Minibinder design against a HicA family toxin

The target is a HicA family toxin from a type II toxin-antitoxin system of Erysipelotrichaceae, and the sequence used may be just one domain of the protein. Its site combines a helical face of hydrophobic residues and lysines with strands and loops rich in basic side chains.

Target sequence: MIQSPFKHVLYVLKYDCKERTMRDTDVLKFLEKNGWKVVRVKGSHHRLVKGTRKTTVAVHGKDVPIGTLIQIEKDTDFKFH

The starting binder has 75 residues and presents both helices and strands to this site.

Starting sequence: ESSKEMIEVMAEGMSEFLKNKEAAKVTLGDYTFEVDIDEDDILLDLYDKGDPILNLTLDSLEEAREFYEDIKELQ

Predicted structure:
């Protein structure tokens, strides 16, 4: 181990303030079209699964924060930015 | 810099969560960091003046400890 998956997210949060990302509702729709299913909702957090893989999309009606999007990309193997 | 407060609020929230194993909410300056629990999921939310700037879900206490250690590395 093993490199923690959170270092890149934290680095981007701290140093790279790219403001241009995808709308959270568009990320959610894209994942649903690609076989991911929402299995729980708590607050803004929509928990999605596909097979053994899991991810979360928080829906606020805004563009996804870049660090959040990086984690979703790692969970799903998609590239959104 | 403002990023010091951002890192510190997350460190304090994670430390409190890991110590108490309960939901936590910490505010420092304009930043609010919340840790919540949904079954085995640990839900993390960071806000800057109410604007979401990070939303993560961790799958275990082990991941929470890893996240906390990475935060401490940034100071």
């Amino acid at each position: 181990m093993i490199q923690s998956p959170f270092k890149h997210v934290l680095y981007v949060l701290k140093y790279d303030c790219k403001e241009r990302t995808m709308r959270d509702t568009d990320v959610l729709k894209f994942l649903e079209k690609n076989g991911w299913k929402v299995v729980r909702v708590k607050g803004s957090h929509h928990r999605l699964v596909k097979g053994t893989r899991k991810t979360t999309v928080a829906v606020h009606g805004k563009d996804v924060p870049i660090g959040t999007l990086i984690q979703i990309e790692k969970d799903t193997d998609f590239k959104f930015h | 810099e403002s990023s010091k407060e951002m890192i510190e609020v997350m460190a304090e929230g994670m430390s409190e969560f890991l110590k108490n194993k309960e939901a936590a909410k910490v505010t420092l300056g304009d930043y609010t960091f919340e840790v919540d629990i949904d079954e085995d999921d640990i839900l993390l939310d960071l806000y800057d003046k109410g604007d979401p700037i990070l939303n993560l879900t961790l799958d275990s206490l082990e991941e929470a400890r890893e996240f906390y250690e990475d935060i401490k590395e940034l100071q």

All structures and outcomes here are computed, and none is measured. Each round edits the best design so far, called the template, and is compared with it. Edited residues are always the binder's.

Round 1 makes D59→E in a loop, where the aspartate forms a salt bridge with target R47. The edit may leave the binder about as potent as the template, by prediction. E59 forms the same bridge, so the loop seems to accommodate the longer acid without profiting from it. The template stays.

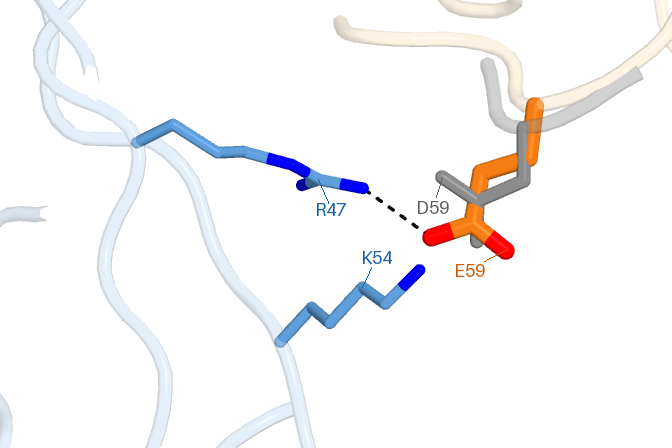
D59→E near target R47 and K54, with the old side chain in gray, the new one in orange and target residues in blue. Dashes in these pictures mark polar contacts in a single prediction; a bond that most other predictions lack is treated as absent in the text.

Round 2 makes M6→G in the first helix, where the methionine lies against target L13 and K14. With this edit applied, predicted binding is greatly reduced. G6 makes no lasting contact, and binder M10 also loses target L13. Glycine removes hydrophobic surface and tends to destabilize helices, and either effect could be responsible. The edit is dropped.

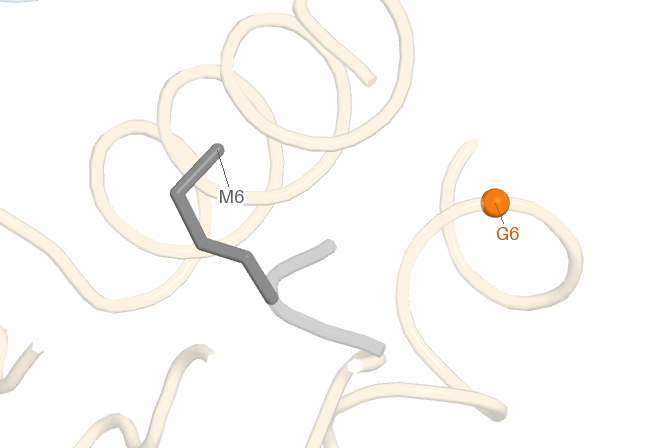
M6→G, with the old binder laid onto the new pose and no target residue near enough to draw.

Round 3 combines S3→P, I37→V, L56→E and E73→D. In the template, S3 touches target K14, the I37 backbone hydrogen-bonds to target K42, L56 rests on target Q71, and E73 pairs with target K7. The variant shows much poorer predicted binding. V37 and E56 keep their partners, but P3 and D73 lose theirs. A charge at position 56, near hydrophobic surface, may add to the cost, though no single edit can be blamed. None is kept.

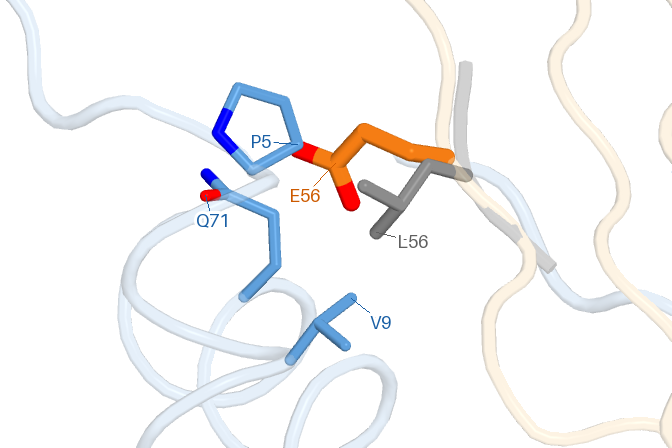
L56→E with target P5, V9 and Q71.

Round 4 pairs I7→F in the first helix with I53→L in the fourth strand. I7 has no regular partner, while I53 sits against target L13. In the model, this variant looks like a better binder than the template. F7 reaches target L10 and K14, whereas L53 only grazes target L13, P65 and T68. An aromatic ring covering a leucine and the hydrocarbon stem of a lysine is a plausible source of the gain, but the edits are not tested apart. Both enter the template.

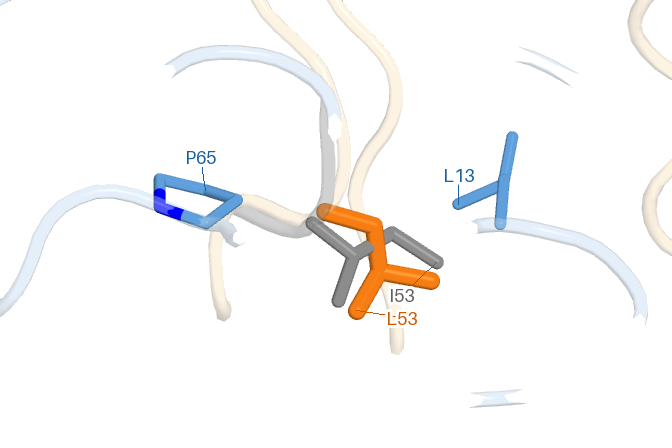
I53→L with target L13 and P65.

Round 5 makes L44→I, Y47→W, E66→R and D70→Y. L44 and Y47 brush target H45 and H60 respectively, E66 touches target F6, and D70 hydrogen-bonds to target S4 while lying against target F6 and K7. After these edits, the binder is expected to bind much as before. W47 settles against H60 and I44 changes little. R66 loses F6, and Y70 keeps its neighbors but gives up the hydrogen bond. Gains and losses may cancel, and the template stays.

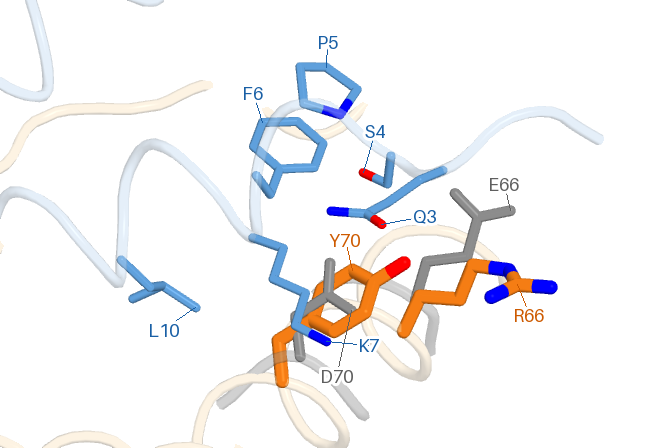
D70→Y and E66→R with target residues including S4, F6 and K7.

Round 6 makes Y47→S, P52→N, L53→F and E73→D. Y47 is at the edge of target H60, P52 rests on target H60 and K62, L53 grazes target L13, P65 and T68, and E73 bridges to target K7. The predictions suggest this set may render the binder far less potent. S47 loses contact, N52 hydrogen-bonds to K62 through the backbone, F53 meets L13, and D73 keeps its bridge this time. Binder M10 and L46 both come away from L13, perhaps displaced by the bulky F53, although the cause is not isolated. The set is discarded.

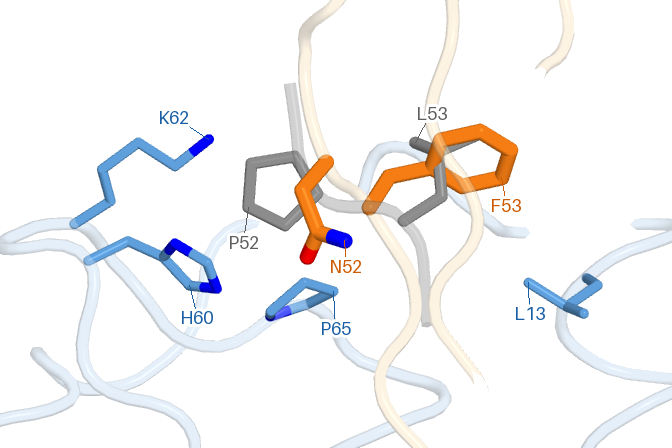
P52→N and L53→F with target L13, H60, K62 and P65.

Round 7 pairs M10→S with L56→A. M10 covers target L13 from the first helix, and L56 meets target Q71 from the fourth strand. With both applied, modelled binding falls sharply. Neither small side chain holds a contact, and the loss spreads along the helix: binder M6 leaves target L13, and binder F7 leaves target L10 and K14. These large hydrophobic residues probably support one another. Neither edit is kept.

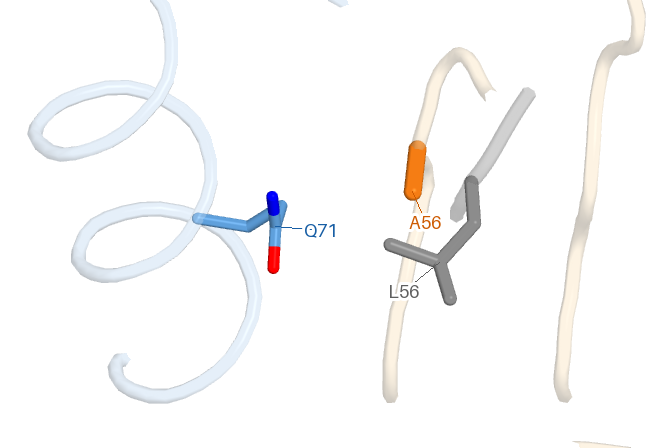
L56→A with target Q71.

Round 8 makes I37→V, L43→Q, L44→K and D51→N. I37 has its backbone bond to target K42, L43 lies across target K42 and H45, L44 skims H45, and D51 forms a salt bridge with target K62. The variant shows far poorer binding in the prediction. V37 and K44 keep the old contacts, but Q43 retains only H45, and N51 holds K62 with a neutral hydrogen bond. Lost hydrophobic cover, a lost charge pair or disturbed packing within the binder could each contribute. The template stays.

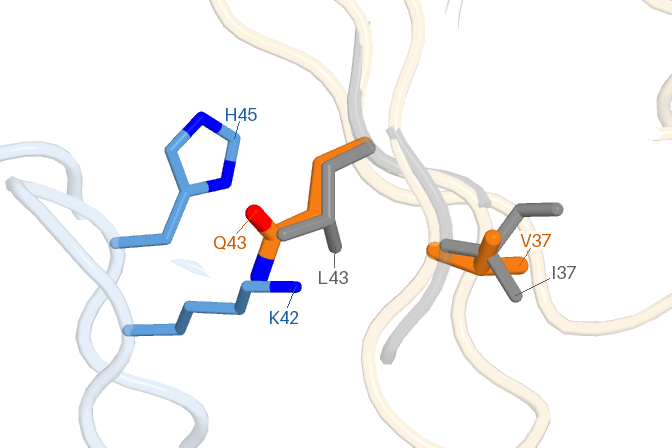
L43→Q and I37→V with target K42 and H45.

Round 9 makes D59→N alone. In the current template, D59 forms salt bridges with target R47 and K54. The variant is predicted to be neither a better nor a worse binder. N59 only brushes K54, while binder D38 and E39 take up R47 and binder D41 takes up K54. Neighboring acids apparently stand in for the missing charge. The edit is not adopted here.

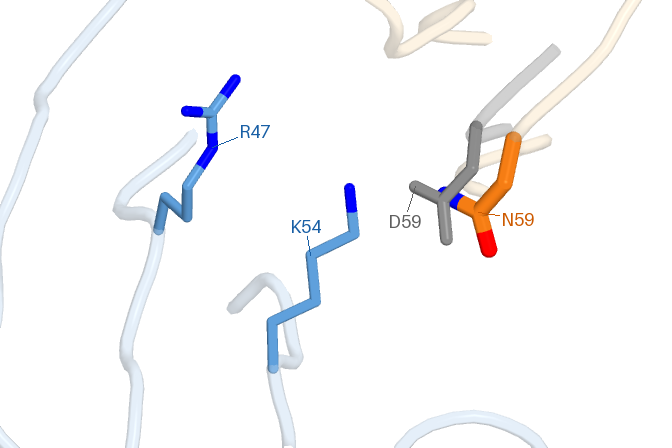
D59→N with target R47 and K54.

Round 10 pairs E39→L with I71→V. E39, in a loop, lies against target R40 and forms a salt bridge with it, and I71, in the second helix, touches target L10. After these edits, the binder likely binds as before, according to the model. L39 still lies on R40, and V71 still reaches L10. The salt bridge from position 39 therefore seems dispensable. The template stays.

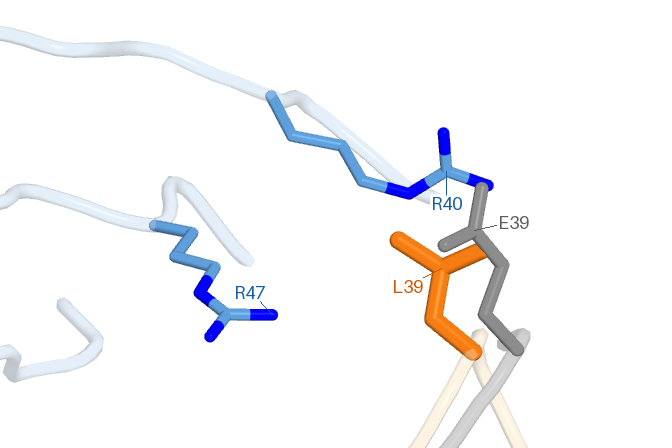
E39→L with target R40 and R47.

Round 11 makes L54→M in the fourth strand, where the leucine fits against target V9, L13 and G67. The edit may render the binder much less potent than the template, as computed. M54 keeps V9 and L13 but loses G67, and binder T57 lets go of target H45 and R47. In this setting, branched leucine may seat the strand better than flexible methionine does. The edit is dropped.

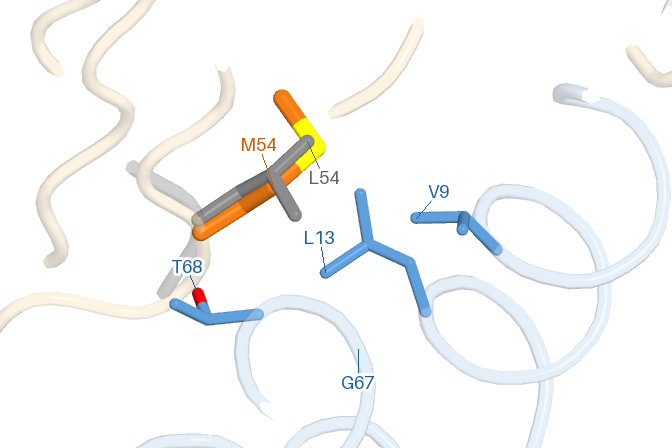
L54→M with target V9, L13, G67 and T68.

Round 12 makes E39→R, reversing the charge of the residue that pairs with target R40. With this edit applied, predicted binding is enhanced. R39 lies against R40 despite their like charges, and binder D41 gains a salt bridge to R40. Arginines can stack, especially with acids nearby, but the D41 bridge also appears in rounds 6 and 8, so the contacts do not really explain the gain. R39 enters the template.

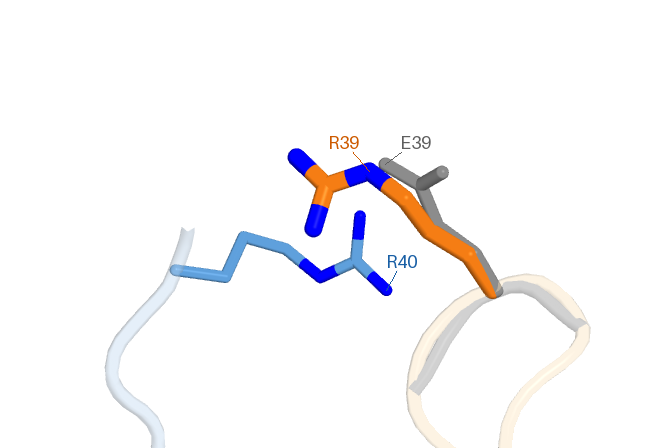
E39→R with target R40.

Round 13 makes L56→P, replacing the strand residue that rests on target Q71. The variant shows far poorer computed binding. P56 leaves Q71 and only skims target H45 and T68, while binder T57 loses target R47. Proline has a short reach, lacks a backbone NH and fits poorly in strands, so it probably distorts this segment as well as removing a contact. The template stays.

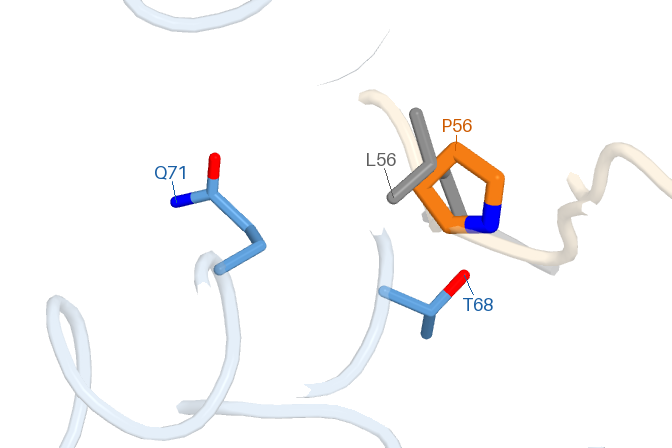
L56→P with target T68 and Q71.

Round 14 makes L54→E, N55→A, D59→N and L74→M. L54 touches target L13 and G67, and N55 touches target A58 and makes a backbone hydrogen bond with target T68. D59 pairs with target R47, while L74 meets target L10 and has a backbone bond with target K14. In the model, this looks like a much worse binder than the template. E54 hydrogen-bonds to T68 but lies among target V9, L13 and P65, and A55 loses A58. N59 hydrogen-bonds to R47, and M74 spreads onto target K7 and Y11. Burying an acid among hydrophobic residues may cost more than the new contacts return. The set is discarded.

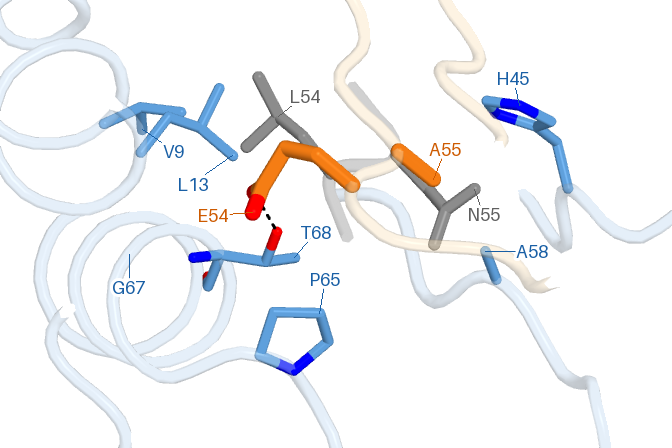
L54→E and N55→A with target residues including V9, L13, A58 and T68.

Round 15 makes E16→R, L44→V, D59→N and L74→M. E16 has no regular target partner, L44 skims target H45, D59 pairs with target R47, and L74 meets target L10 and K14. After these edits, the binder is predicted to bind tighter. R16 stays clear of the target, and V44 still skims H45. N59 hydrogen-bonds to R47 and touches target K54, M74 covers target L10, Y11 and K14, and binder Y47 gains a hydrogen bond to target H60. The methionine's reach may help, but credit belongs to the set, which enters the template. Since N59 and M74 are shared with round 14, that round's loss probably comes from position 54 or 55.

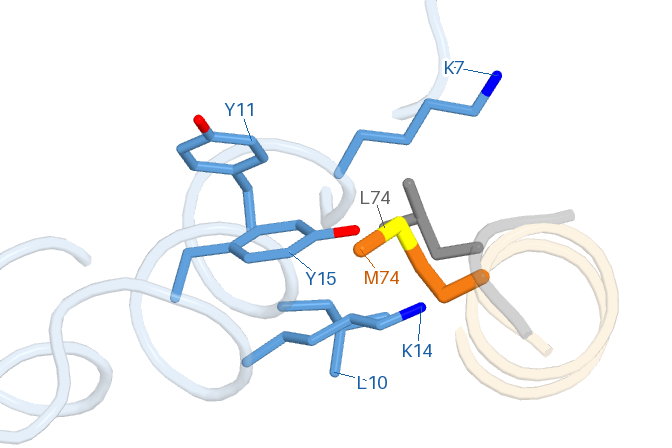
L74→M with target K7, L10, Y11, K14 and Y15.

Round 16 makes L46→Y, L54→M, L58→M and N59→V. L46 touches target L13, L54 target G67 and L58 target F6, while N59 engages target R47 and K54. By prediction, the set may leave the binder as potent as the template. Y46 and M58 keep their partners, V59 only grazes R47, and M54 trades G67 for target V9 and L13. The penalty seen for L54→M in round 11 thus appears to depend on context, with the other edits or the newer template possibly offsetting it. None is kept.

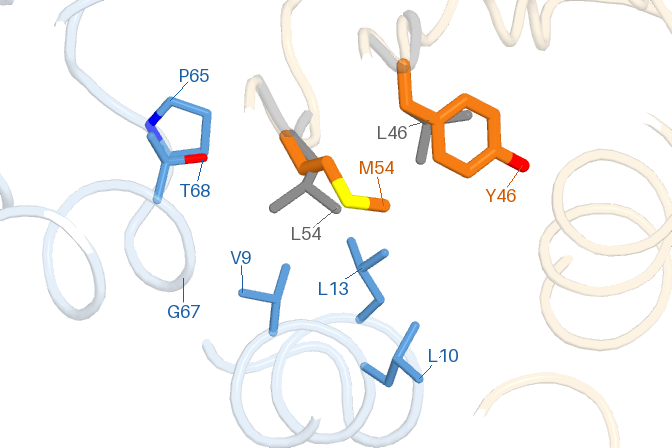
L54→M and L46→Y with target residues including V9, L13 and G67.

Round 17 makes L56→M, where the leucine now lies against target F6 and Q71. With the edit applied, modelled binding is maintained. M56 keeps both partners, although binder T57 loses its hydrogen bond to target H45. Taken with the glutamate, alanine and proline variants, this suggests that position 56 needs a sizeable hydrophobic side chain rather than leucine specifically. The template stays.

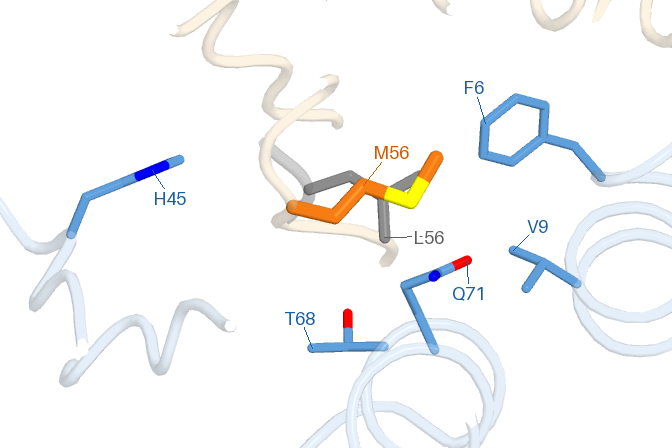
L56→M with target F6, V9, H45, T68 and Q71.

The best design is the template from round 15, carrying I7→F, E16→R, E39→R, L44→V, I53→L, D59→N and L74→M. It is predicted to bind far better than the starting design, and its interface is modelled with confidence.

Final sequence: ESSKEMFEVMAEGMSRFLKNKEAAKVTLGDYTFEVDIDRDDILVDLYDKGDPLLNLTLNSLEEAREFYEDIKEMQ

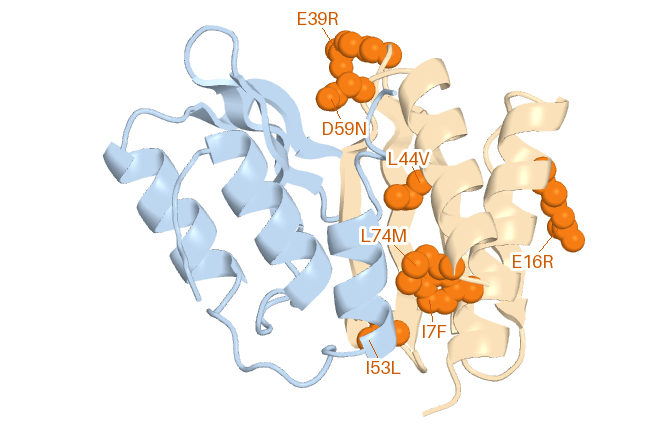
The final complex, with the target in pale blue, the binder in pale orange and side chains that differ from the start as orange spheres.

The predictions favor large hydrophobic side chains over the target's helical face. Binder M6, F7, M10 and L46 cover target L10, L13 and K14, while binder L58, F67, I71 and M74 extend that cover across target F6, L10 and Y11. In the fourth strand, they favor leucine at binder position 54, where methionine is tolerated in only one setting, and leucine or methionine at 56.

Around the basic surface, the favored design keeps binder D36, D38, D41, D51 and E73 opposite target R40, K42, R47, K62 and K7. Binder L43 lies on target K42 and H45, and backbone hydrogen bonds join binder I37 and N55 to target K42 and T68. Not every basic residue needs another acid, however: binder position 59 accepts a neutral side chain, and 39 is predicted to do better with arginine than with glutamate.

The predictions weigh most clearly against glycine at binder position 6 and proline at 56. Evidence from combined edits also argues against shrinking binder M10 or L56, placing acids at 54 or 56, and making 43 and 44 polar.